A tyrosine, set among leucines and valines on a helical surface, was the landmark of our site. It belonged to the small subunit of exodeoxyribonuclease 7 from Verrucomicrobiota, and the binder was a nanobody. Every structure and binding outcome here was predicted by computer, and none was measured in an assay.

The target sequence: MNVTFEEALSSLEKVVETLETGDIPLAELVKKYEEGLMFLKICENQLKDAELKIQQISQDNTQTTFNGLE

The starting nanobody, numbered sequentially along its chain: QVQLVETGGGLVQAGGSLRLSCAASGNIITIFFTGWFRQAPGKQRELVAAIFRRGGTKYADSVKGRFTISRDNTKGSVYLQMNSLKPEDTAVYYCAAFPFASDGPPGRYWGRGTQVTVSS

Predicted starting complex, target first:
């Protein structure tokens, strides 16, 4: 499923509110929780990917700056 | 990490009462909800009661008005008071915690279960 980060985050926020209030039929609760974990995992994976890209950019900038000083 | 142990099951006559306890080791505050499930032989587990992080409760129609879920945050324990028991309530009862985090294995933490048998 191709879900944008913004879509996944919005879906997660809705699920979290539902699970915190309990404004949901009991029969749907476990399924809603599993949906929440799915969206949480999508968000976490996309943040980890962004963090890795930021670390690589930071390393390139640090190495470029360090080499330029010499 | 949460570990759950159920106690309080047993044999009881129809119309009787039992109180199940779910003792948790760990930080129960980090979960979305704690639930009591039951599973009769040959059937799927069904969620019968849940208590949410903010203290709200929900019940299956089959137990509403007879079962009460509660939580003692001081002890980190969750209880299921079962009144007016019927033979249809016979099952293994499990408590389960549903964490507000995805670090570690996907899923929920489950107890080992306690048998409740209601004789007619």
């Amino acid at each position: 499923m191709n879900v944008t980060f913004e879509e996944a985050l919005s879906s997660l926020e809705k699920v979290v509110e539902t699970l915190e209030t309990g404004d949901i039929p009991l029969a749907e609760l476990v399924k809603k929780y599993e949906e929440g974990l799915m969206f949480l995992k999508i968000c976490e994976n996309q943040l980890k990917d962004a963090e890795l890209k930021i670390q690589q950019i930071s390393q390139d900038n640090t190495q470029t700056t360090f080499n330029g000083l010499e | 990490q949460v570990q759950l142990v159920e106690t309080g099951g047993g044999l009881v006559q129809a119309g009787g009462s039992l109180r199940l306890s779910c003792a948790a080791s760990g930080n129960i505050i980090t979960i979305f909800f704690t639930g009591w499930f039951r599973q009769a032989p040959g059937k799927q587990r069904e969620l019968v009661a849940a208590i949410f992080r903010r203290g709200g409760t929900k019940y299956a129609d089959s137990v509403k008005g007879r079962f009460t879920i509660s939580r003692d945050n001081t002890k980190g324990s969750v209880y299921l008071q079962m009144n007016s028991l019927k033979p249809e309530d016979t099952a293994v009862y499990y408590c389960a915690a549903f964490p507000f985090a995805s670090d570690g294995p996907p899923g929920r933490y489950w107890g080992r279960g306690t048998q409740v048998t209601v004789s007619s």

In the starting model, the target's Tyr33 met Phe32 and Phe33 from the binder's CDR1, and Phe98 and Pro99 from its CDR3. CDR2 lay by the target's Glu20 and the loop just after it. Each mutant was compared with its parent, the best design up to that point.

## Mutant 1: Position 98

Taken on its own, Phe98Leu appeared to disfavor binding in the prediction. The CDR3 ring had rested against the target's Val30 and Tyr33, and with leucine the binder could not be placed reliably. Leucine is also hydrophobic, so the ring's size or flat face probably mattered.

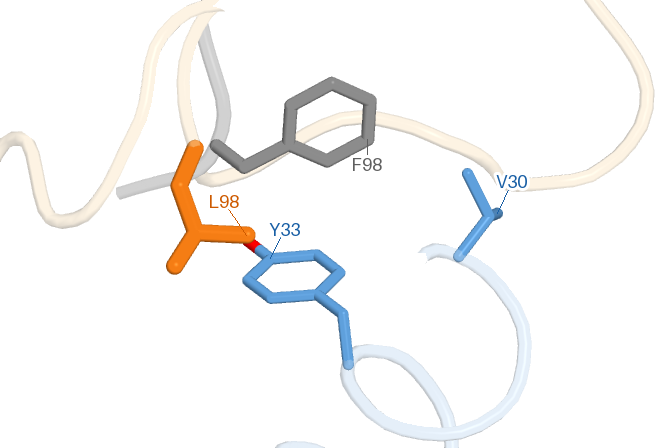
Phe98Leu laid onto the parent's pose near the target's Val30 and Tyr33, with the old side chain gray, the new one orange and target residues blue. Only one of the repeated predictions is pictured each time, with dashes for its possible hydrogen bonds; some don't hold up in repeat predictions, and the text doesn't count them.

## Mutant 2: Positions 50, 53 and 100

In silico, the affinity of the Ala50Asp, Arg53Lys and Phe100Tyr mutant declined steeply. In CDR2, Ala50 had grazed the target's Leu26 and Leu29, and Arg53 had formed a salt bridge with its Glu20. CDR3's Phe100 had touched the target's Val16. No dependable pose emerged. A charge beside leucines could be costly, but no replacement was isolated.

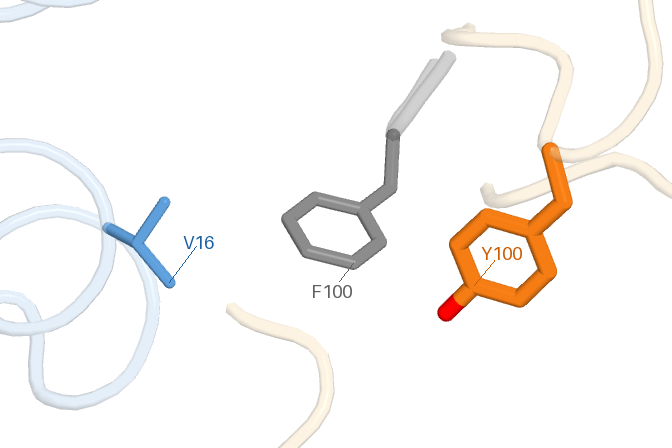
Phe100Tyr laid onto the parent's pose beside the target's Val16.

## Mutant 3: Position 54

With Arg54His, the binder was predicted to grip the target about the same. Histidine in CDR2 still touched the target's Glu20 but gave up the salt bridge, while the binder's Lys58 gained a hydrogen bond to the backbone of the target's Gly22. That salt bridge seemed dispensable here, and we kept the parent.

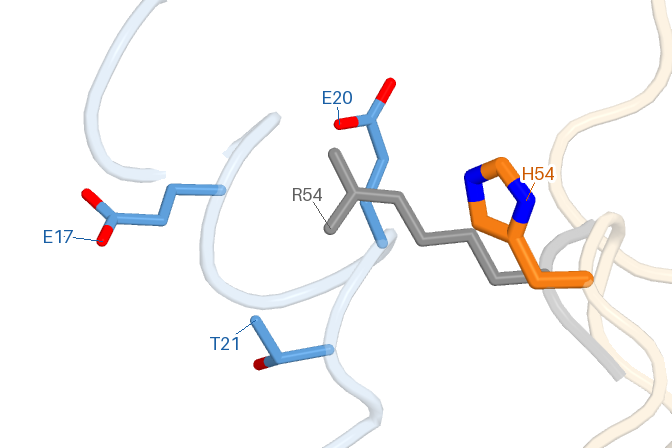
Arg54His with the target's Glu17, Glu20 and Thr21.

## Mutant 4: Position 33

As a result of Phe33His, much predicted affinity was lost. This CDR1 phenylalanine had leaned on the target's Leu29 and Tyr33, and the mutant's placement was uncertain. Histidine is aromatic too, but its smaller, more polar ring presumably made a poor cover for that greasy patch.

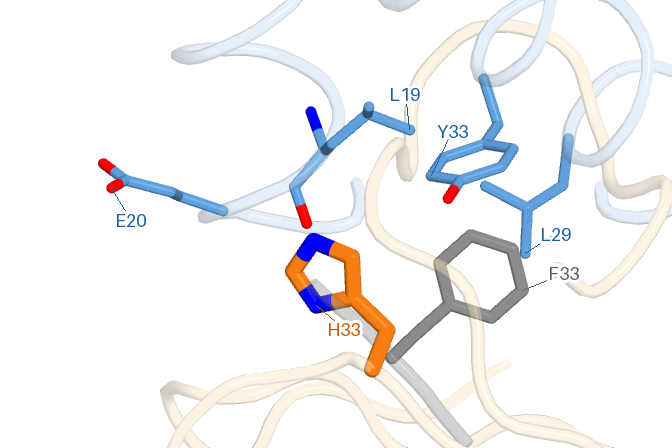
Phe33His laid onto the parent's pose near the target's Leu19, Leu29 and Tyr33.

## Mutant 5: Positions 98 and 100

Next came the binder carrying Phe98Val and Phe100Asn, which fell far short of the parent in modelled binding. Two CDR3 rings were gone, one from the target's Val30 and Tyr33, the other from its Val16. Lost hydrophobic surface was a plausible cause, though we had no trustworthy pose and could not divide the blame.

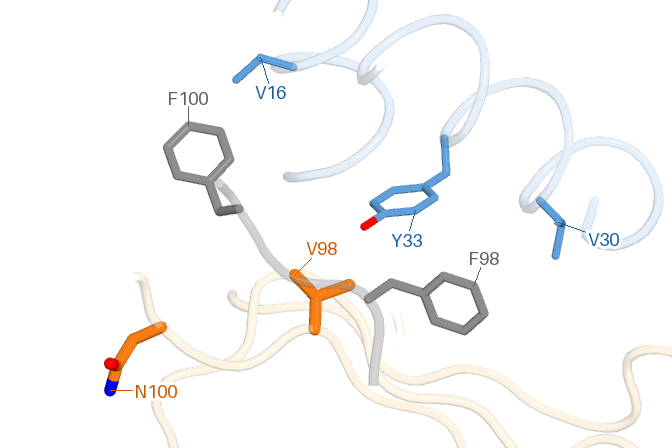
Phe98Val and Phe100Asn laid onto the parent's pose by the target's Val16, Val30 and Tyr33.

## Mutant 6: Positions 32 and 52

When the binder took on Phe32Asp and Phe52Tyr, its predicted engagement was impaired. Phe32 had covered the target's Val16, Leu19 and Tyr33, and CDR2's Phe52 its Gly22 and Leu29. The new arrangement was unresolved. Aspartate might have been repelled by the target's nearby Glu20, or the tyrosine hydroxyl might have fitted badly.

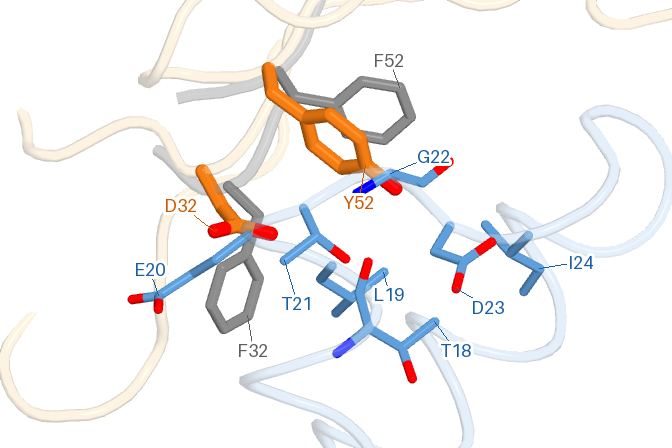
Phe32Asp and Phe52Tyr laid onto the parent's pose along the target's Thr18 to Ile24.

## Mutant 7: Positions 33, 99 and 108

Taken together, Phe33Ser, Pro99Leu and Arg108Phe appeared to disfavor binding strongly, and the prediction gave no reliable complex. Serine removed the ring from the target's Leu29 and Tyr33. Pro99 had hydrogen-bonded to that tyrosine through its backbone, whereas CDR3's Arg108 had no stable partner. Losing the ring might have sufficed, but losing proline could also have loosened the loop.

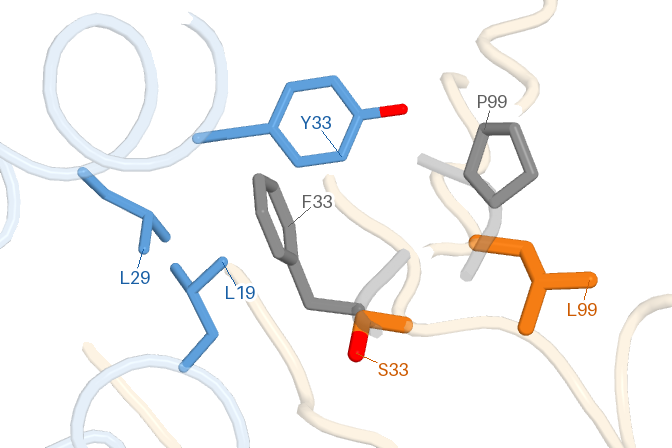
Phe33Ser and Pro99Leu laid onto the parent's pose near the target's Leu19, Leu29 and Tyr33.

## Mutant 8: Positions 52 and 100

In silico, the affinity of the Phe52Leu and Phe100Leu mutant improved over the parent. Leu52 kept the contacts with the target's Gly22 and Leu29, while Leu100 left its Val16 and only brushed its Leu40.

Elsewhere, the binder's Phe33 reached the target's Val30, and Lys58 hydrogen-bonded to the backbone of the target's Gly22 and Ile24, although framework Leu47 lost the target's Leu29. The smaller side chains may have let the binder settle differently. Both were carried forward.

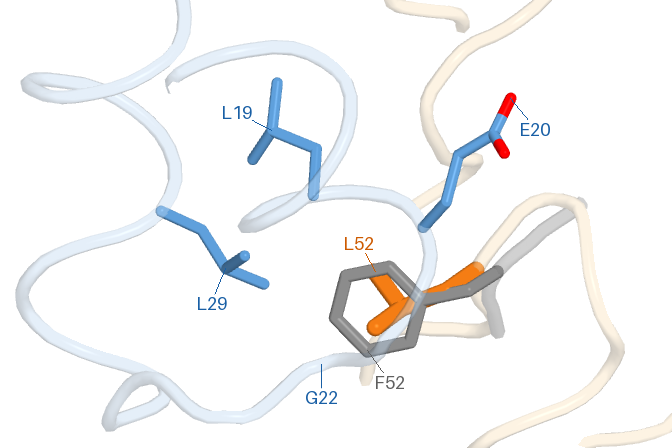
Phe52Leu with the target's Leu19, Glu20, Gly22 and Leu29.

## Mutant 9: Positions 50 and 54

With Ala50Gly and Arg54Gln, the binder was expected to grip the target much worse. Ala50 had lightly touched the target's Leu26 and Leu29, and Arg54 had lain against its Glu20. No convincing pose remained. Since histidine had been tolerated at 54, a glycine loosening the base of CDR2 was one possible, unproven cause.

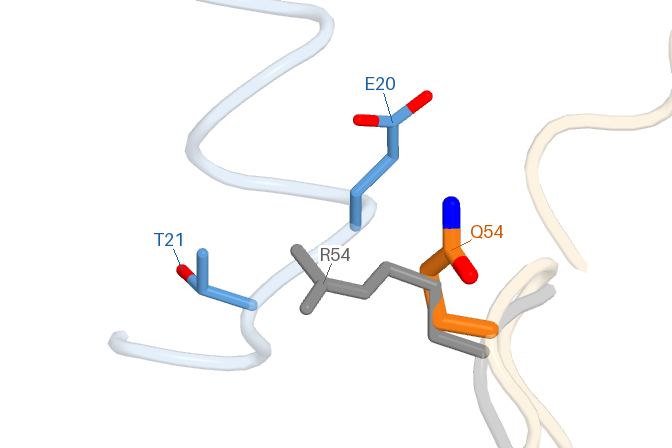
Arg54Gln beside the target's Glu20 and Thr21.

## Mutant 10: Positions 98, 107 and 108

As a result of Phe98Ile, Gly107Gln and Arg108Tyr, computed affinity dropped sharply and the pose became doubtful. These CDR3 replacements took the ring off the target's Val30 and Tyr33, added bulk where glycine had skimmed its Tyr33 and Leu37, and removed a salt bridge that this parent made with its Glu34. Any of them could have hurt.

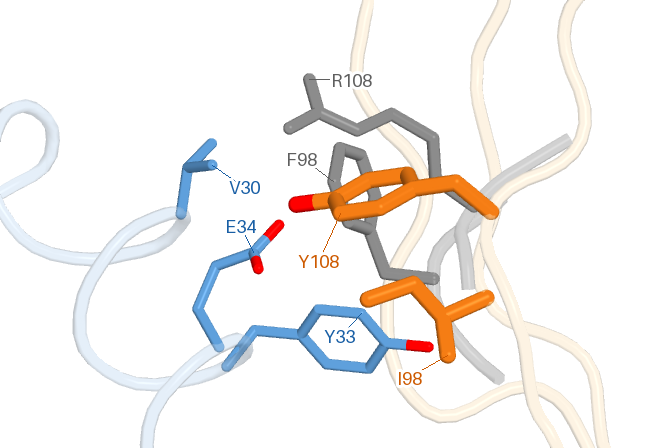
Phe98Ile and Arg108Tyr laid onto the parent's pose by the target's Val30, Tyr33 and Glu34.

## Mutant 11: Position 32

Here the binder carried Phe32Arg, and it outperformed the parent in predicted binding. Of the target's Val16, Leu19 and Tyr33, arginine retained only Leu19. But CDR3 engaged further: Leu100 met the target's Tyr33, the backbone of Gly107 hydrogen-bonded to it, and Ser102 lay against the target's Glu44. The binder's Phe33 let go of the target's Val30.

Removing the ring may have made room for CDR3, and a positive charge plausibly suited this acidic neighborhood, though no salt bridge appeared at 32 in this model. This became the parent.

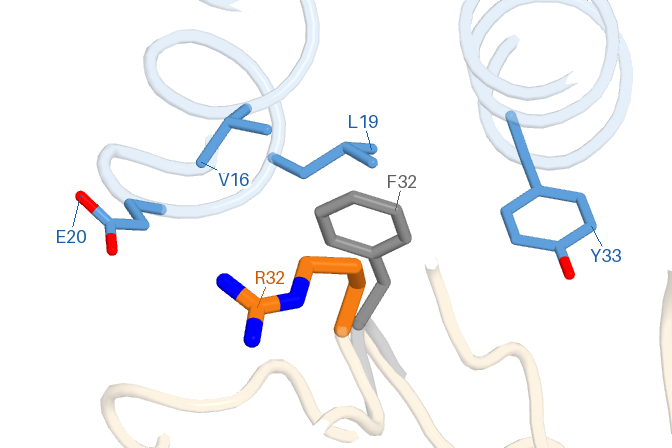
Phe32Arg with the target's Val16, Leu19, Glu20 and Tyr33.

## Mutant 12: Positions 52, 56 and 102

When the binder took on Leu52Phe, Gly56Ser and Ser102Leu, its predicted engagement was enhanced. The restored ring at 52 kept the target's Gly22 and Leu29 and added its Leu19, Thr21 and Ile24. Ser56, where glycine had no steady partner, hydrogen-bonded to the backbone of the target's Thr21. CDR3's position 102 traded the target's Glu44 for Leu40, a natural partner for leucine.

The binder's Arg32 and Arg53 also settled against the target's Glu20, and Arg54 formed a salt bridge with its Glu17. Lys58 lost its packing against the target's Gly22, and Phe98 lost the target's Val30. No single replacement could take the credit, and all three went forward.

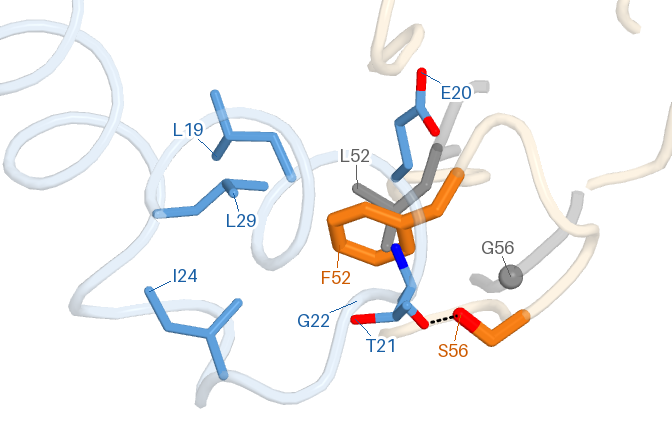
Leu52Phe and Gly56Ser with the target's Leu19 to Gly22, Ile24 and Leu29.

## Mutant 13: Positions 32, 99 and 100

Taken together, Arg32Phe, Pro99Leu and Leu100Phe appeared to disfavor modelled binding heavily. In this parent, Arg32 made a salt bridge with the target's Glu20, Pro99 bonded to its Tyr33, and Leu100 nestled among its Leu12, Val16, Tyr33, Gly36, Leu37 and Leu40. The returning rings might have crowded this arrangement, but without a credible pose that remained a guess.

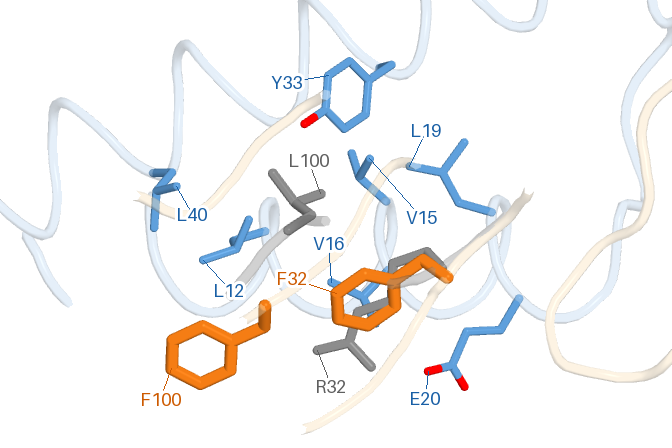
Arg32Phe and Leu100Phe laid onto the parent's pose near the target's Leu12, Val16, Glu20, Tyr33 and Leu40.

## Mutant 14: Positions 58, 99 and 107

In silico, the affinity of the Lys58Arg, Pro99Val and Gly107Asp mutant fell far below the parent's, with no settled pose. Lys58 had bonded to the backbone of the target's Gly22 and Ile24 and touched its Leu26. Pro99 and Gly107 had held the target's Tyr33 through their backbones. Such bonds depend on loop shape, which replacing proline and glycine could have disturbed.

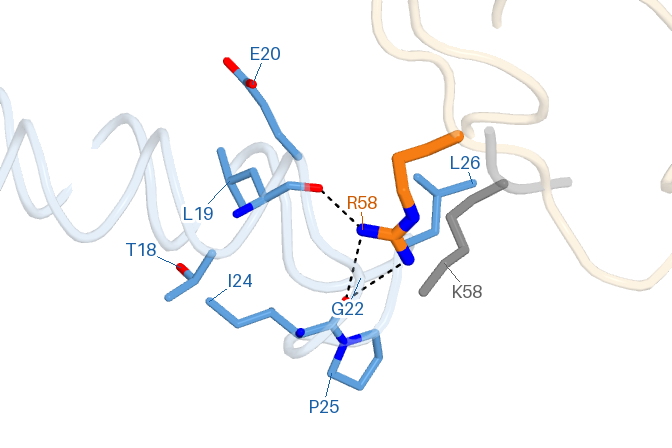
Lys58Arg near the target's Gly22, Ile24 and Leu26.

## Mutant 15: Position 33

With Phe33Met, the binder was predicted to grip the target far worse. Yet methionine touched the same target residues as the ring: Leu19, Leu29 and Tyr33. The contacts alone did not explain the drop. Perhaps a flexible chain filled that space less well than a rigid, flat ring.

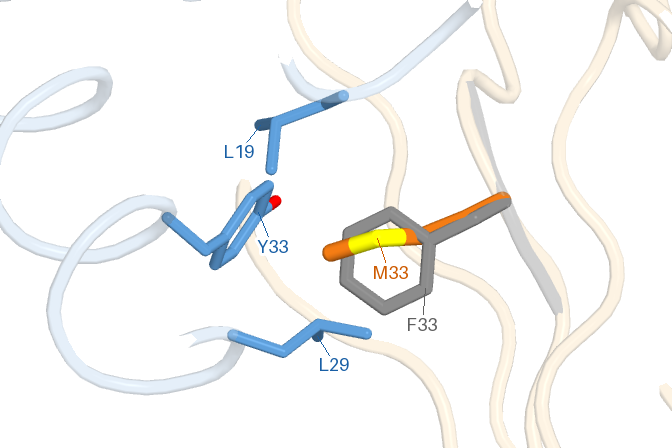
Phe33Met with the target's Leu19, Leu29 and Tyr33.

## Mutant 16: Positions 33, 54 and 100

As a result of Phe33Gly, Arg54Lys and Leu100Phe, a great deal of predicted affinity was lost. Glycine abandoned the target's Leu19, Leu29 and Tyr33, though the binder's Phe98 picked up Leu29. Lys54 kept the salt bridge to the target's Glu17 and a backbone bond to its Glu20, but lost the Glu20 salt bridge and the Thr21 contact. Phe100 gained the target's Val15 and Leu19 and left its Leu40. Given the single replacements at 33, the missing ring was the leading suspect.

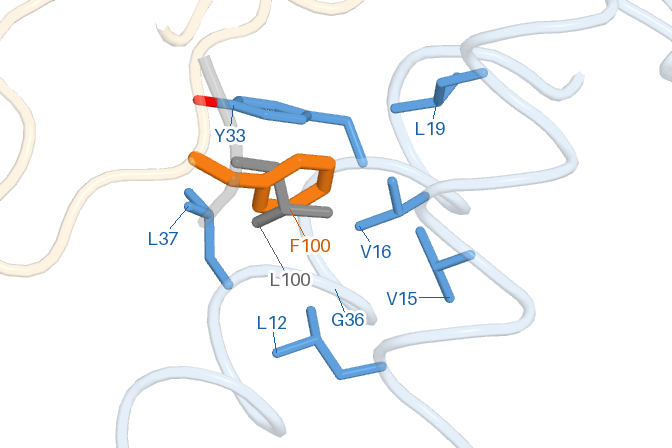
Leu100Phe among the target's Leu12, Val15, Val16, Leu19, Tyr33, Gly36 and Leu37.

## Mutant 17: Positions 101 and 102

Then came the binder carrying Ala101Arg and Leu102Ser, which badly underperformed the parent in computed binding. Alanine had grazed the target's Leu40, and arginine merely grazed its Leu37 as well. Ser102 still touched that Leu40. However, the binder's Leu100 lost the target's Tyr33 and Leu40, and Arg108 lost its salt bridge to the target's Glu34. The pair seemed to have unsettled neighboring parts of CDR3.

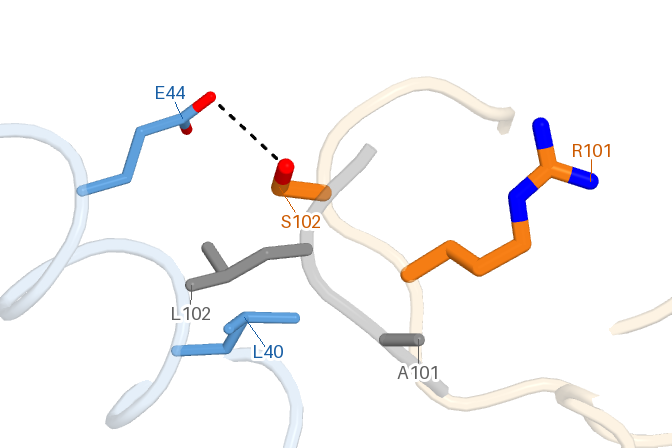
Ala101Arg and Leu102Ser by the target's Leu40 and Glu44, with the parent laid onto the new pose.

## Mutant 18: Position 52

When the binder took on Phe52Val, its predicted engagement was preserved. Valine kept the target's Thr21 and Gly22 and added its Glu20, but no longer reached its Leu19, Ile24 or Leu29. Ser56 lost its hydrogen bond too. Possibly in compensation, the binder's Lys58 touched the target's Gly22, Phe98 regained its Val30, and Arg108's backbone bonded to its Tyr33. The parent stayed.

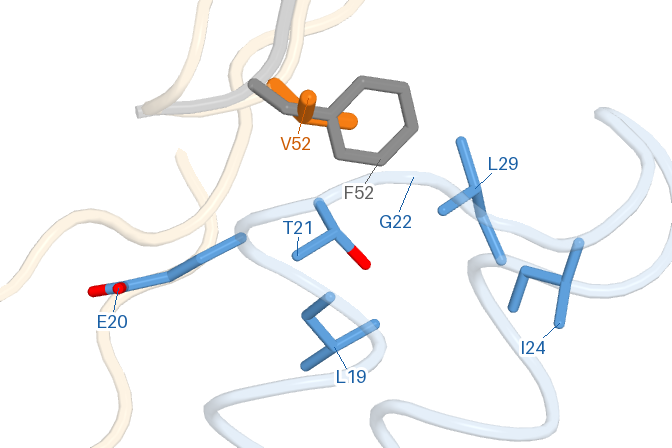
Phe52Val with the target's Leu19 to Gly22, Ile24 and Leu29.

## Mutant 19: Position 33

Taken on its own, Phe33Leu appeared strongly unfavorable for predicted binding. With the ring gone from the target's Leu19, Leu29 and Tyr33, the binder had no well-defined placement. As with methionine, being hydrophobic was apparently not enough.

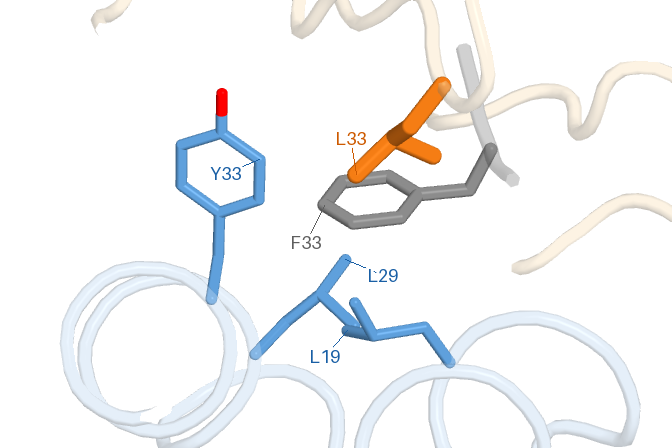
Phe33Leu laid onto the parent's pose near the target's Leu19, Leu29 and Tyr33.

## What the target wanted

The best design was mutant 12, which differed from the start by Phe32Arg, Gly56Ser, Phe100Leu and Ser102Leu. Its predicted binding was far better, and its interface was modelled with confidence.

Its sequence: QVQLVETGGGLVQAGGSLRLSCAASGNIITIRFTGWFRQAPGKQRELVAAIFRRGSTKYADSVKGRFTISRDNTKGSVYLQMNSLKPEDTAVYYCAAFPLALDGPPGRYWGRGTQVTVSS

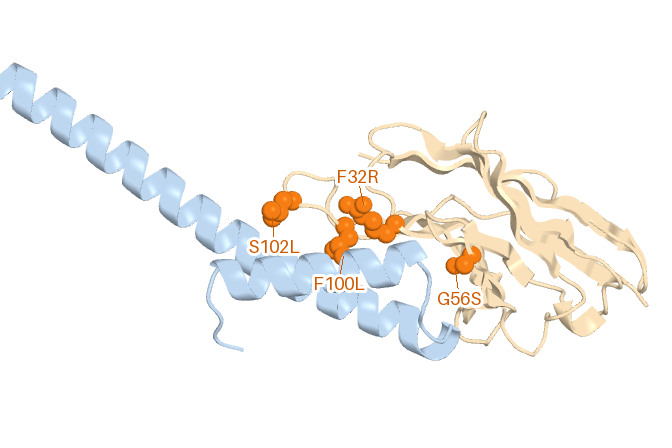
The whole final complex, with the target pale blue, the binder pale orange and side chains differing from the start as orange spheres.

Above all, the predictions favored phenylalanine at binder position 33, against the target's Leu19, Leu29 and Tyr33. They also favored a ring at 98, beside that tyrosine. Leucines at 100 and 102 suited the hydrophobic surface around the target's Leu40, though neither was tested alone. Position 52 was more forgiving, accepting phenylalanine, leucine or valine.

Around that core, the predictions favored arginine at 32, which joined Arg53 and the more replaceable Arg54 at the target's Glu20. The binder's Arg108 paired with the target's Glu34, and Ser56 and Lys58 offered hydrogen bonds to the target's backbone from Thr21 to Ile24.

The clearest thing to avoid was giving up the binder's Phe33 or Phe98, even for another hydrophobic side chain. Replacing its Ala50, Pro99 or Gly107, or putting aspartate at 32 or arginine at 101, also accompanied predicted losses, but only in combinations, so those warnings were less certain.